# Designing an antibody Fv against Paenibacillus HicA

The target is HicA, the toxin of a Paenibacillus toxin-antitoxin system; the sequence may cover just one domain.

Target sequence: MSKQMSEHEAFELEKLDIERLVEQGYRICSVREHLEGAHVTWAHPDFPGENVEQHVGTASGRKWFSHILIRQLQEQRSA

Starting Fv: VH: QVQLKQSGPGLVQPSQSLSITCTVSGFPLRNYIAHWVRQSPGKGLEWLGVIWVARKTKYNTPFTSRLSINKDNSKSQVFFKMNSLQSNDTAIYYCARESLLRWEGDYYWGQGTLVTVSA VL: DILLTQSPVILSVSPGERVSFSCRASQSIEYLLHWYQQRTNGSPRLLIKYAFIPASGIPSRFSGSGSGTDFTLSINSVESEDIADYYCQQDYESKLTFGAGTKLELK

The site follows a helical stretch from E9 to Q24, flanked by loop and strand residues such as M5, Y26, F47 and V52. Binder residues are marked HC (heavy chain) or LC (light chain), and unmarked residues belong to the target. Numbering is sequential along each chain and follows no antibody scheme.

All structures and binding effects here are predictions; none are measured. Each step is compared with the baseline, the best design so far.

## Step 1: HC A54V

HC A54, in CDR-H2, rests against F47. Given valine there, the model expects essentially unaltered binding, so the baseline stays. Valine also reaches Y26 and H44, but the added contact brings no clear benefit.

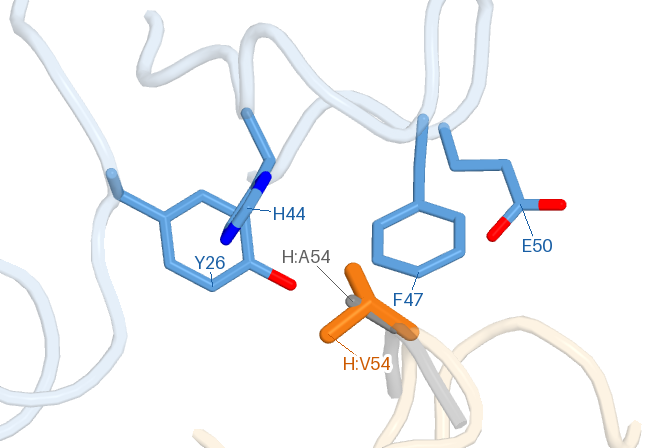
HC A54V with the old binder laid onto the new pose, showing the old side chain in gray, the new in orange, and target Y26, H44, F47 and E50 in blue. In every panel, a dashed line is a polar contact in that particular model; some don't hold up in repeat predictions, and the text doesn't count them.

## Step 2: HC W103Q, LC Y31F

HC W103, in CDR-H3, grazes D17, while LC Y31, in CDR-L1, lies against E9. Through these mutations, predicted affinity rises sharply, and both enter the baseline.

HC Q103 contacts L13 and E14 and hydrogen-bonds to Q54, the H55 backbone and, through its own backbone, D17. LC F31 spans E9, E12 and L13. A slimmer CDR-H3 residue and a less polar ring may fit the helix better, though neither is tested alone.

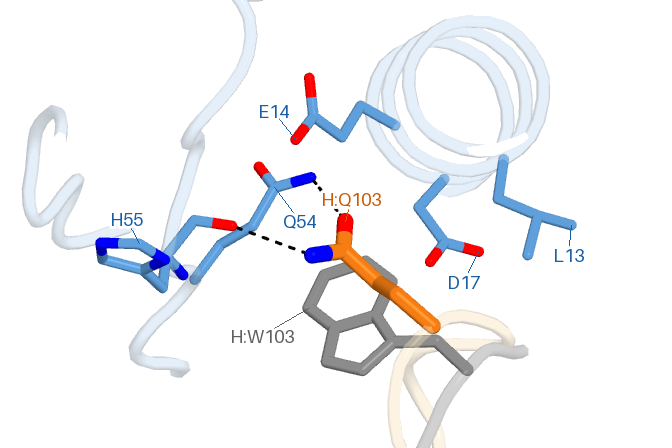
HC W103Q with target L13, E14, D17, Q54 and H55.

## Step 3: HC S99G, LC Y50P

HC S99, in CDR-H3, brushes R20, and LC Y50, in CDR-L2, sits against L13. In silico, affinity declines, and the baseline stands.

HC G99 still only brushes R20. LC P50 makes no lasting contact, and LC F52 loses E9. Losing aromatic cover over L13 is a plausible cause, but either mutation could disturb its loop.

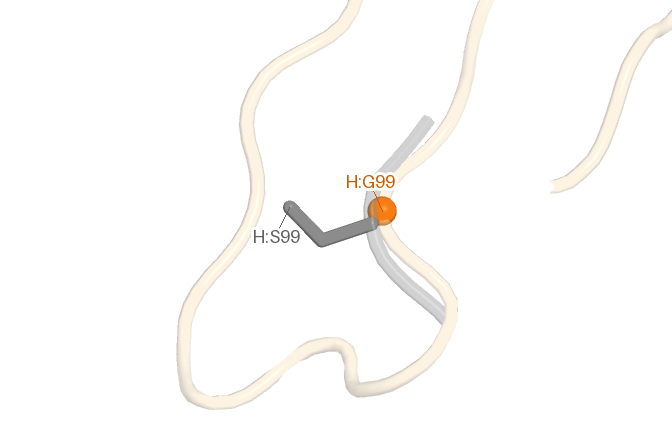
HC S99G, with no target residue near enough to draw.

## Step 4: HC V53P

HC V53, in CDR-H2, lightly touches Y26 and E50. Proline appears beneficial to predicted binding and joins the baseline.

It only skims Y26 and F47, but HC R30 gains packing against E50 and HC L101 against L21, while HC R102 loses packing against D17. Proline may act indirectly by restricting the loop's shape.

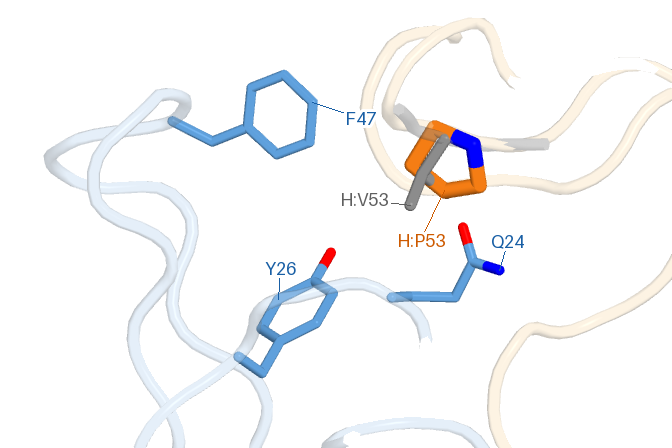
HC V53P with target Q24, Y26 and F47, the old binder laid onto the new pose.

## Step 5: HC L101I

HC L101, in CDR-H3, nestles among D17, L21, V52 and Q54. When binding is computed for isoleucine, the result is a loss, so leucine stays.

Isoleucine keeps only V52 and Q54, and HC Q103 loses its hydrogen bonds to D17 and Q54. Branching nearer the backbone probably fits this hollow poorly and shifts the loop.

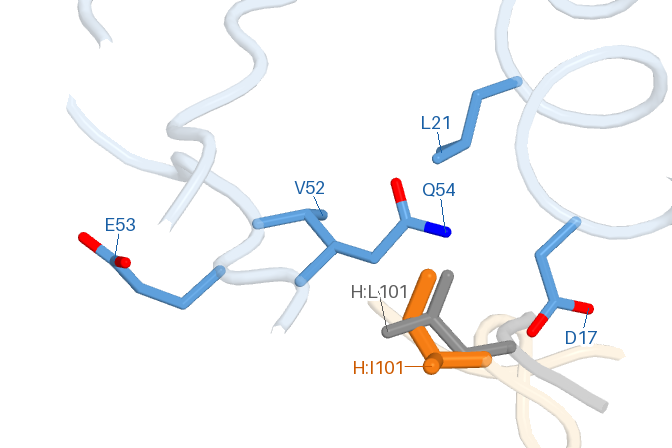
HC L101I with target D17, L21, V52, E53 and Q54.

## Step 6: HC P28Y, HC W52Y, HC Q103L

HC P28, in CDR-H1, has no stable contact; HC W52, in CDR-H2, meets R20 and Q24; HC Q103 touches L13 and E14 and bonds to D17, Q54 and H55. The model says the trio strengthens the interface, making this the baseline.

HC Y28 stays uninvolved and HC Y52 keeps Q24. HC L103 gives up the hydrogen bonds and lies against M5 and L13. HC I33 now meets R20, and HC R102 bonds to the L16 backbone. Nonpolar packing may outweigh the lost bonds, but no single mutation can be credited.

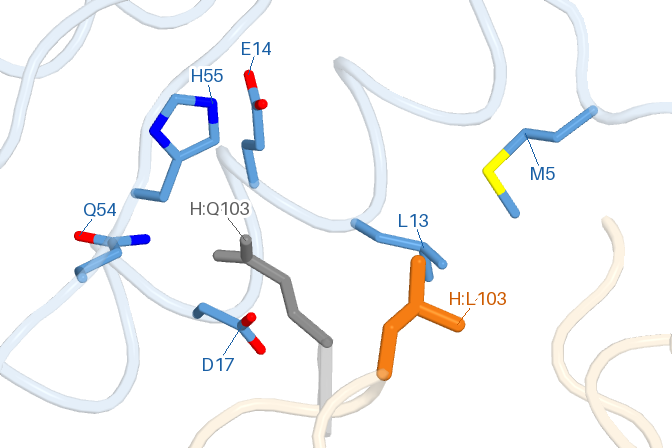
HC Q103L with target M5, L13, E14, D17, Q54 and H55.

## Step 7: HC E98Y, HC L100V, LC Y50R

In CDR-H3, HC E98 forms a salt bridge with R20, while HC L100 touches L21 and bonds to R20 through its backbone. LC Y50 covers L13. Given these mutations, the model expects greatly diminished binding, and none is kept.

The variant cannot be placed reliably, so its contacts are unknown. Removing the acidic partner of R20 and putting a charge beside L13 are possible causes.

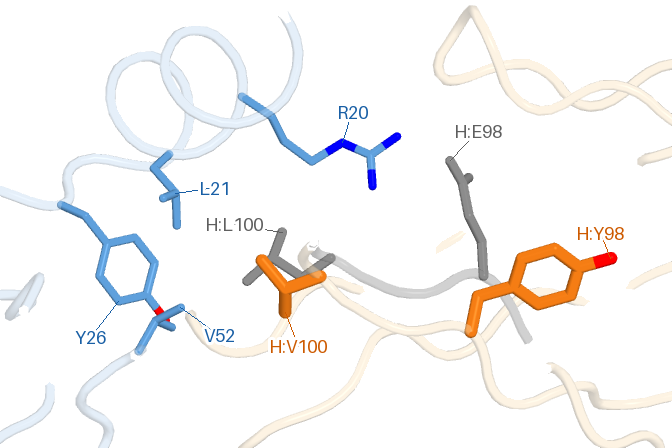
HC L100V and HC E98Y with target R20, L21, Y26 and V52.

## Step 8: HC L100G, HC R102Q, LC F52Y

HC L100 engages R20 and L21. HC R102 holds L16 and D17, forming a salt bridge with the latter. LC F52, in CDR-L2, covers K3, M5 and E9. Through these mutations, predicted affinity falls steeply, and the baseline stands.

HC G100 and HC Q102 merely graze D17, while LC Y52 hydrogen-bonds to E9 and loses M5. The lost CDR-H3 grip on the helix is the likeliest explanation.

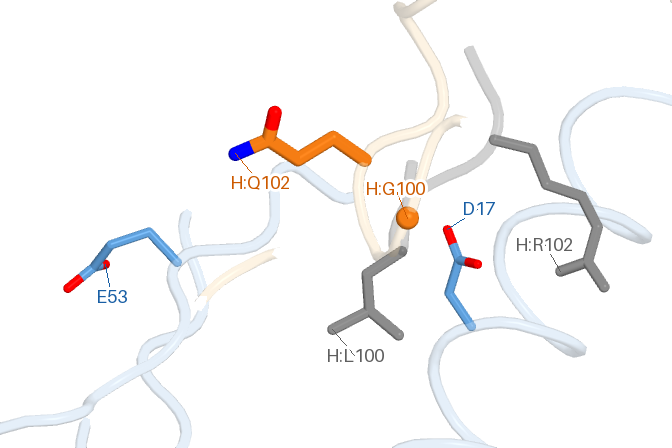
HC R102Q and HC L100G with target D17 and E53, the old binder laid onto the new pose.

## Step 9: HC L103F

HC L103 contacts M5 and L13. In silico, affinity declines with phenylalanine, so leucine remains.

The ring keeps both contacts and adds A10 and E14, while HC A54 loses Y26. The contacts do not clearly explain the decline; aromatic bulk may displace the binder.

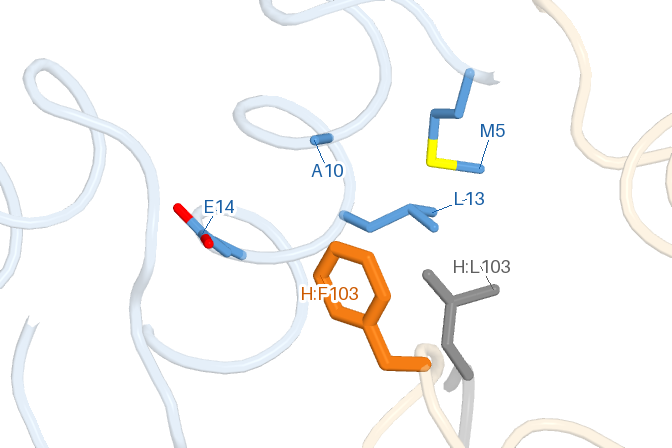
HC L103F with target M5, A10, L13 and E14.

## Step 10: HC P53S, HC R55Y, HC S99R

HC P53 skims Y26 and E50. HC R55, also in CDR-H2, rests on F47 and forms a salt bridge with E50. The HC S99 backbone bonds to R20. The combination appears strongly detrimental to predicted binding and is dropped.

HC S53 hydrogen-bonds to Y26, HC Y55 keeps only F47, and HC R99 retains the backbone bond. Added positive charge near R20 and the loss of proline's rigidity may both contribute.

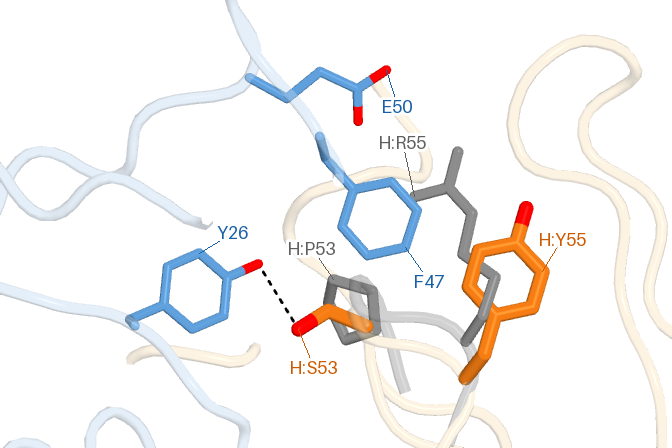
HC R55Y and HC P53S with target Y26, F47 and E50.

## Step 11: HC R55Q, LC E30I

HC R55 engages F47 and E50, while LC E30, in CDR-L1, sits near the like-charged E12. Computing this variant's binding gives rough parity with the baseline, which stays.

HC Q55 keeps F47 without the salt bridge, and LC I30 rests against E12. Either both changes matter little, or relieved repulsion offsets lost attraction.

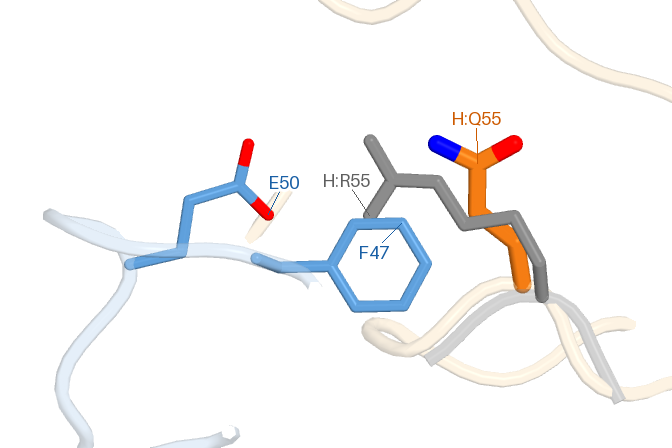
HC R55Q with target F47 and E50.

## Step 12: HC R55G, HC S99P, LC F52Y

HC R55 meets F47 and E50, HC S99 bonds to R20, and LC F52 covers K3, M5 and E9. The model says the mutations leave interface strength about the same, and none is carried forward.

HC G55 loses contact, HC P99 preserves the backbone bond, and LC Y52 keeps its packing while hydrogen-bonding to E9. HC R55 seems dispensable, unless the other mutations compensate.

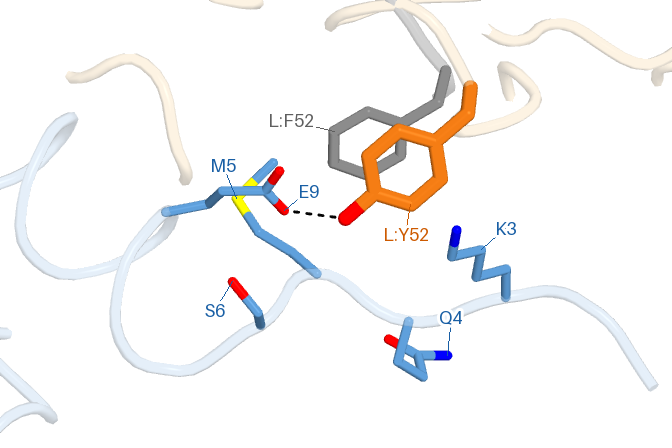
LC F52Y with target K3, Q4, M5, S6 and E9.

## Step 13: HC R55G, LC F52S, LC I53T

HC R55 contacts F47 and E50, LC F52 lies over K3, M5 and E9, and LC I53 brushes M5. Given these mutations, the model expects diminished binding, so the baseline holds.

Neither HC G55 nor LC S52 holds a contact, while LC T53 still brushes M5. Since step 12 tolerates HC R55G, the missing aromatic ring is the leading suspect.

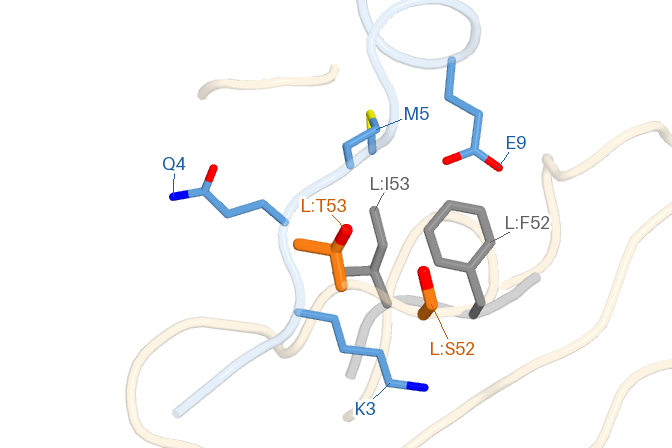
LC F52S and LC I53T with target K3, Q4, M5 and E9.

## Step 14: HC S99E

HC S99 bonds to R20 through its backbone. With glutamate there, predicted affinity falls, so serine stays.

The bond persists, HC Y52 gains R20, and HC A54 loses Y26. These contacts leave the result unexplained, though this position may accommodate long charged side chains poorly, consistent with step 10.

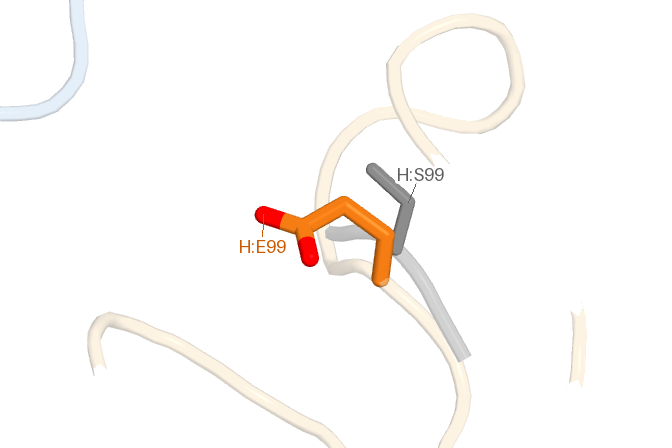
HC S99E, with no target residue near enough to draw.

## Step 15: HC I33T, HC Y52A

HC I33, in CDR-H1, leans on R20, and HC Y52 on Q24. In silico, affinity drops far below the baseline, and both mutations are discarded.

HC T33 loses R20, HC A52 still meets Q24, and HC R102 loses its bond to L16. Shrinking both side chains probably removes support around the helix.

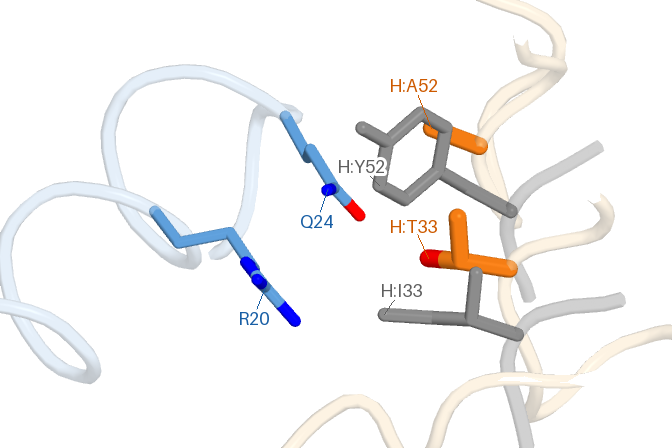
HC Y52A and HC I33T with target R20 and Q24.

## Final design: HC P28Y, HC W52Y, HC V53P, HC W103L, LC Y31F

The best design comes from step 6. Its interface is confidently modelled, and its predicted binding is far better than that of the starting Fv.

Final Fv: VH: QVQLKQSGPGLVQPSQSLSITCTVSGFYLRNYIAHWVRQSPGKGLEWLGVIYPARKTKYNTPFTSRLSINKDNSKSQVFFKMNSLQSNDTAIYYCARESLLRLEGDYYWGQGTLVTVSA VL: DILLTQSPVILSVSPGERVSFSCRASQSIEFLLHWYQQRTNGSPRLLIKYAFIPASGIPSRFSGSGSGTDFTLSINSVESEDIADYYCQQDYESKLTFGAGTKLELK

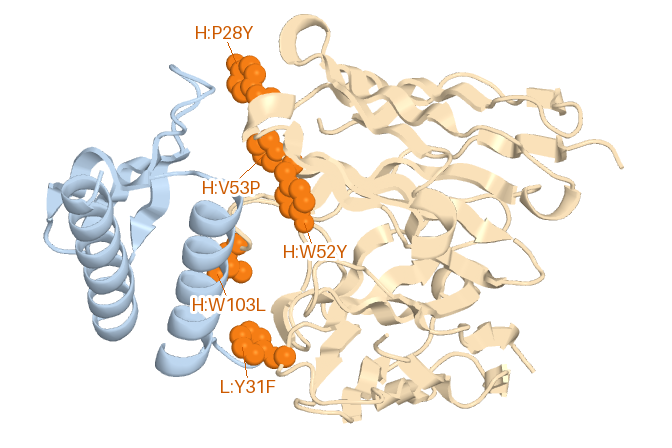
The final complex, with the target in pale blue, the binder in pale orange and side chains that differ from the start as orange spheres.

## What the target wants

The predictions favor a CDR-H3 that matches the helix's charges, with acidic HC E98 facing R20 and basic HC R102 facing D17. Leucines at HC 100, HC 101 and HC 103 cover L21, V52 and the M5/L13 patch, respectively.

Around this core, they favor hydrophobic HC I33 against R20, aromatic HC Y52 against Q24, proline at HC 53, and aromatic rings at LC 31, LC 50 and LC 52 over the surface from K3 to L13. Most of these preferences are inferred from combined mutations. HC 55 seems more permissive.

Single mutations argue against isoleucine at HC 101, phenylalanine at HC 103 and glutamate at HC 99. Combined ones caution against removing the CDR-H3 salt bridges, placing arginine at HC 99, or replacing the contacting rings with small side chains.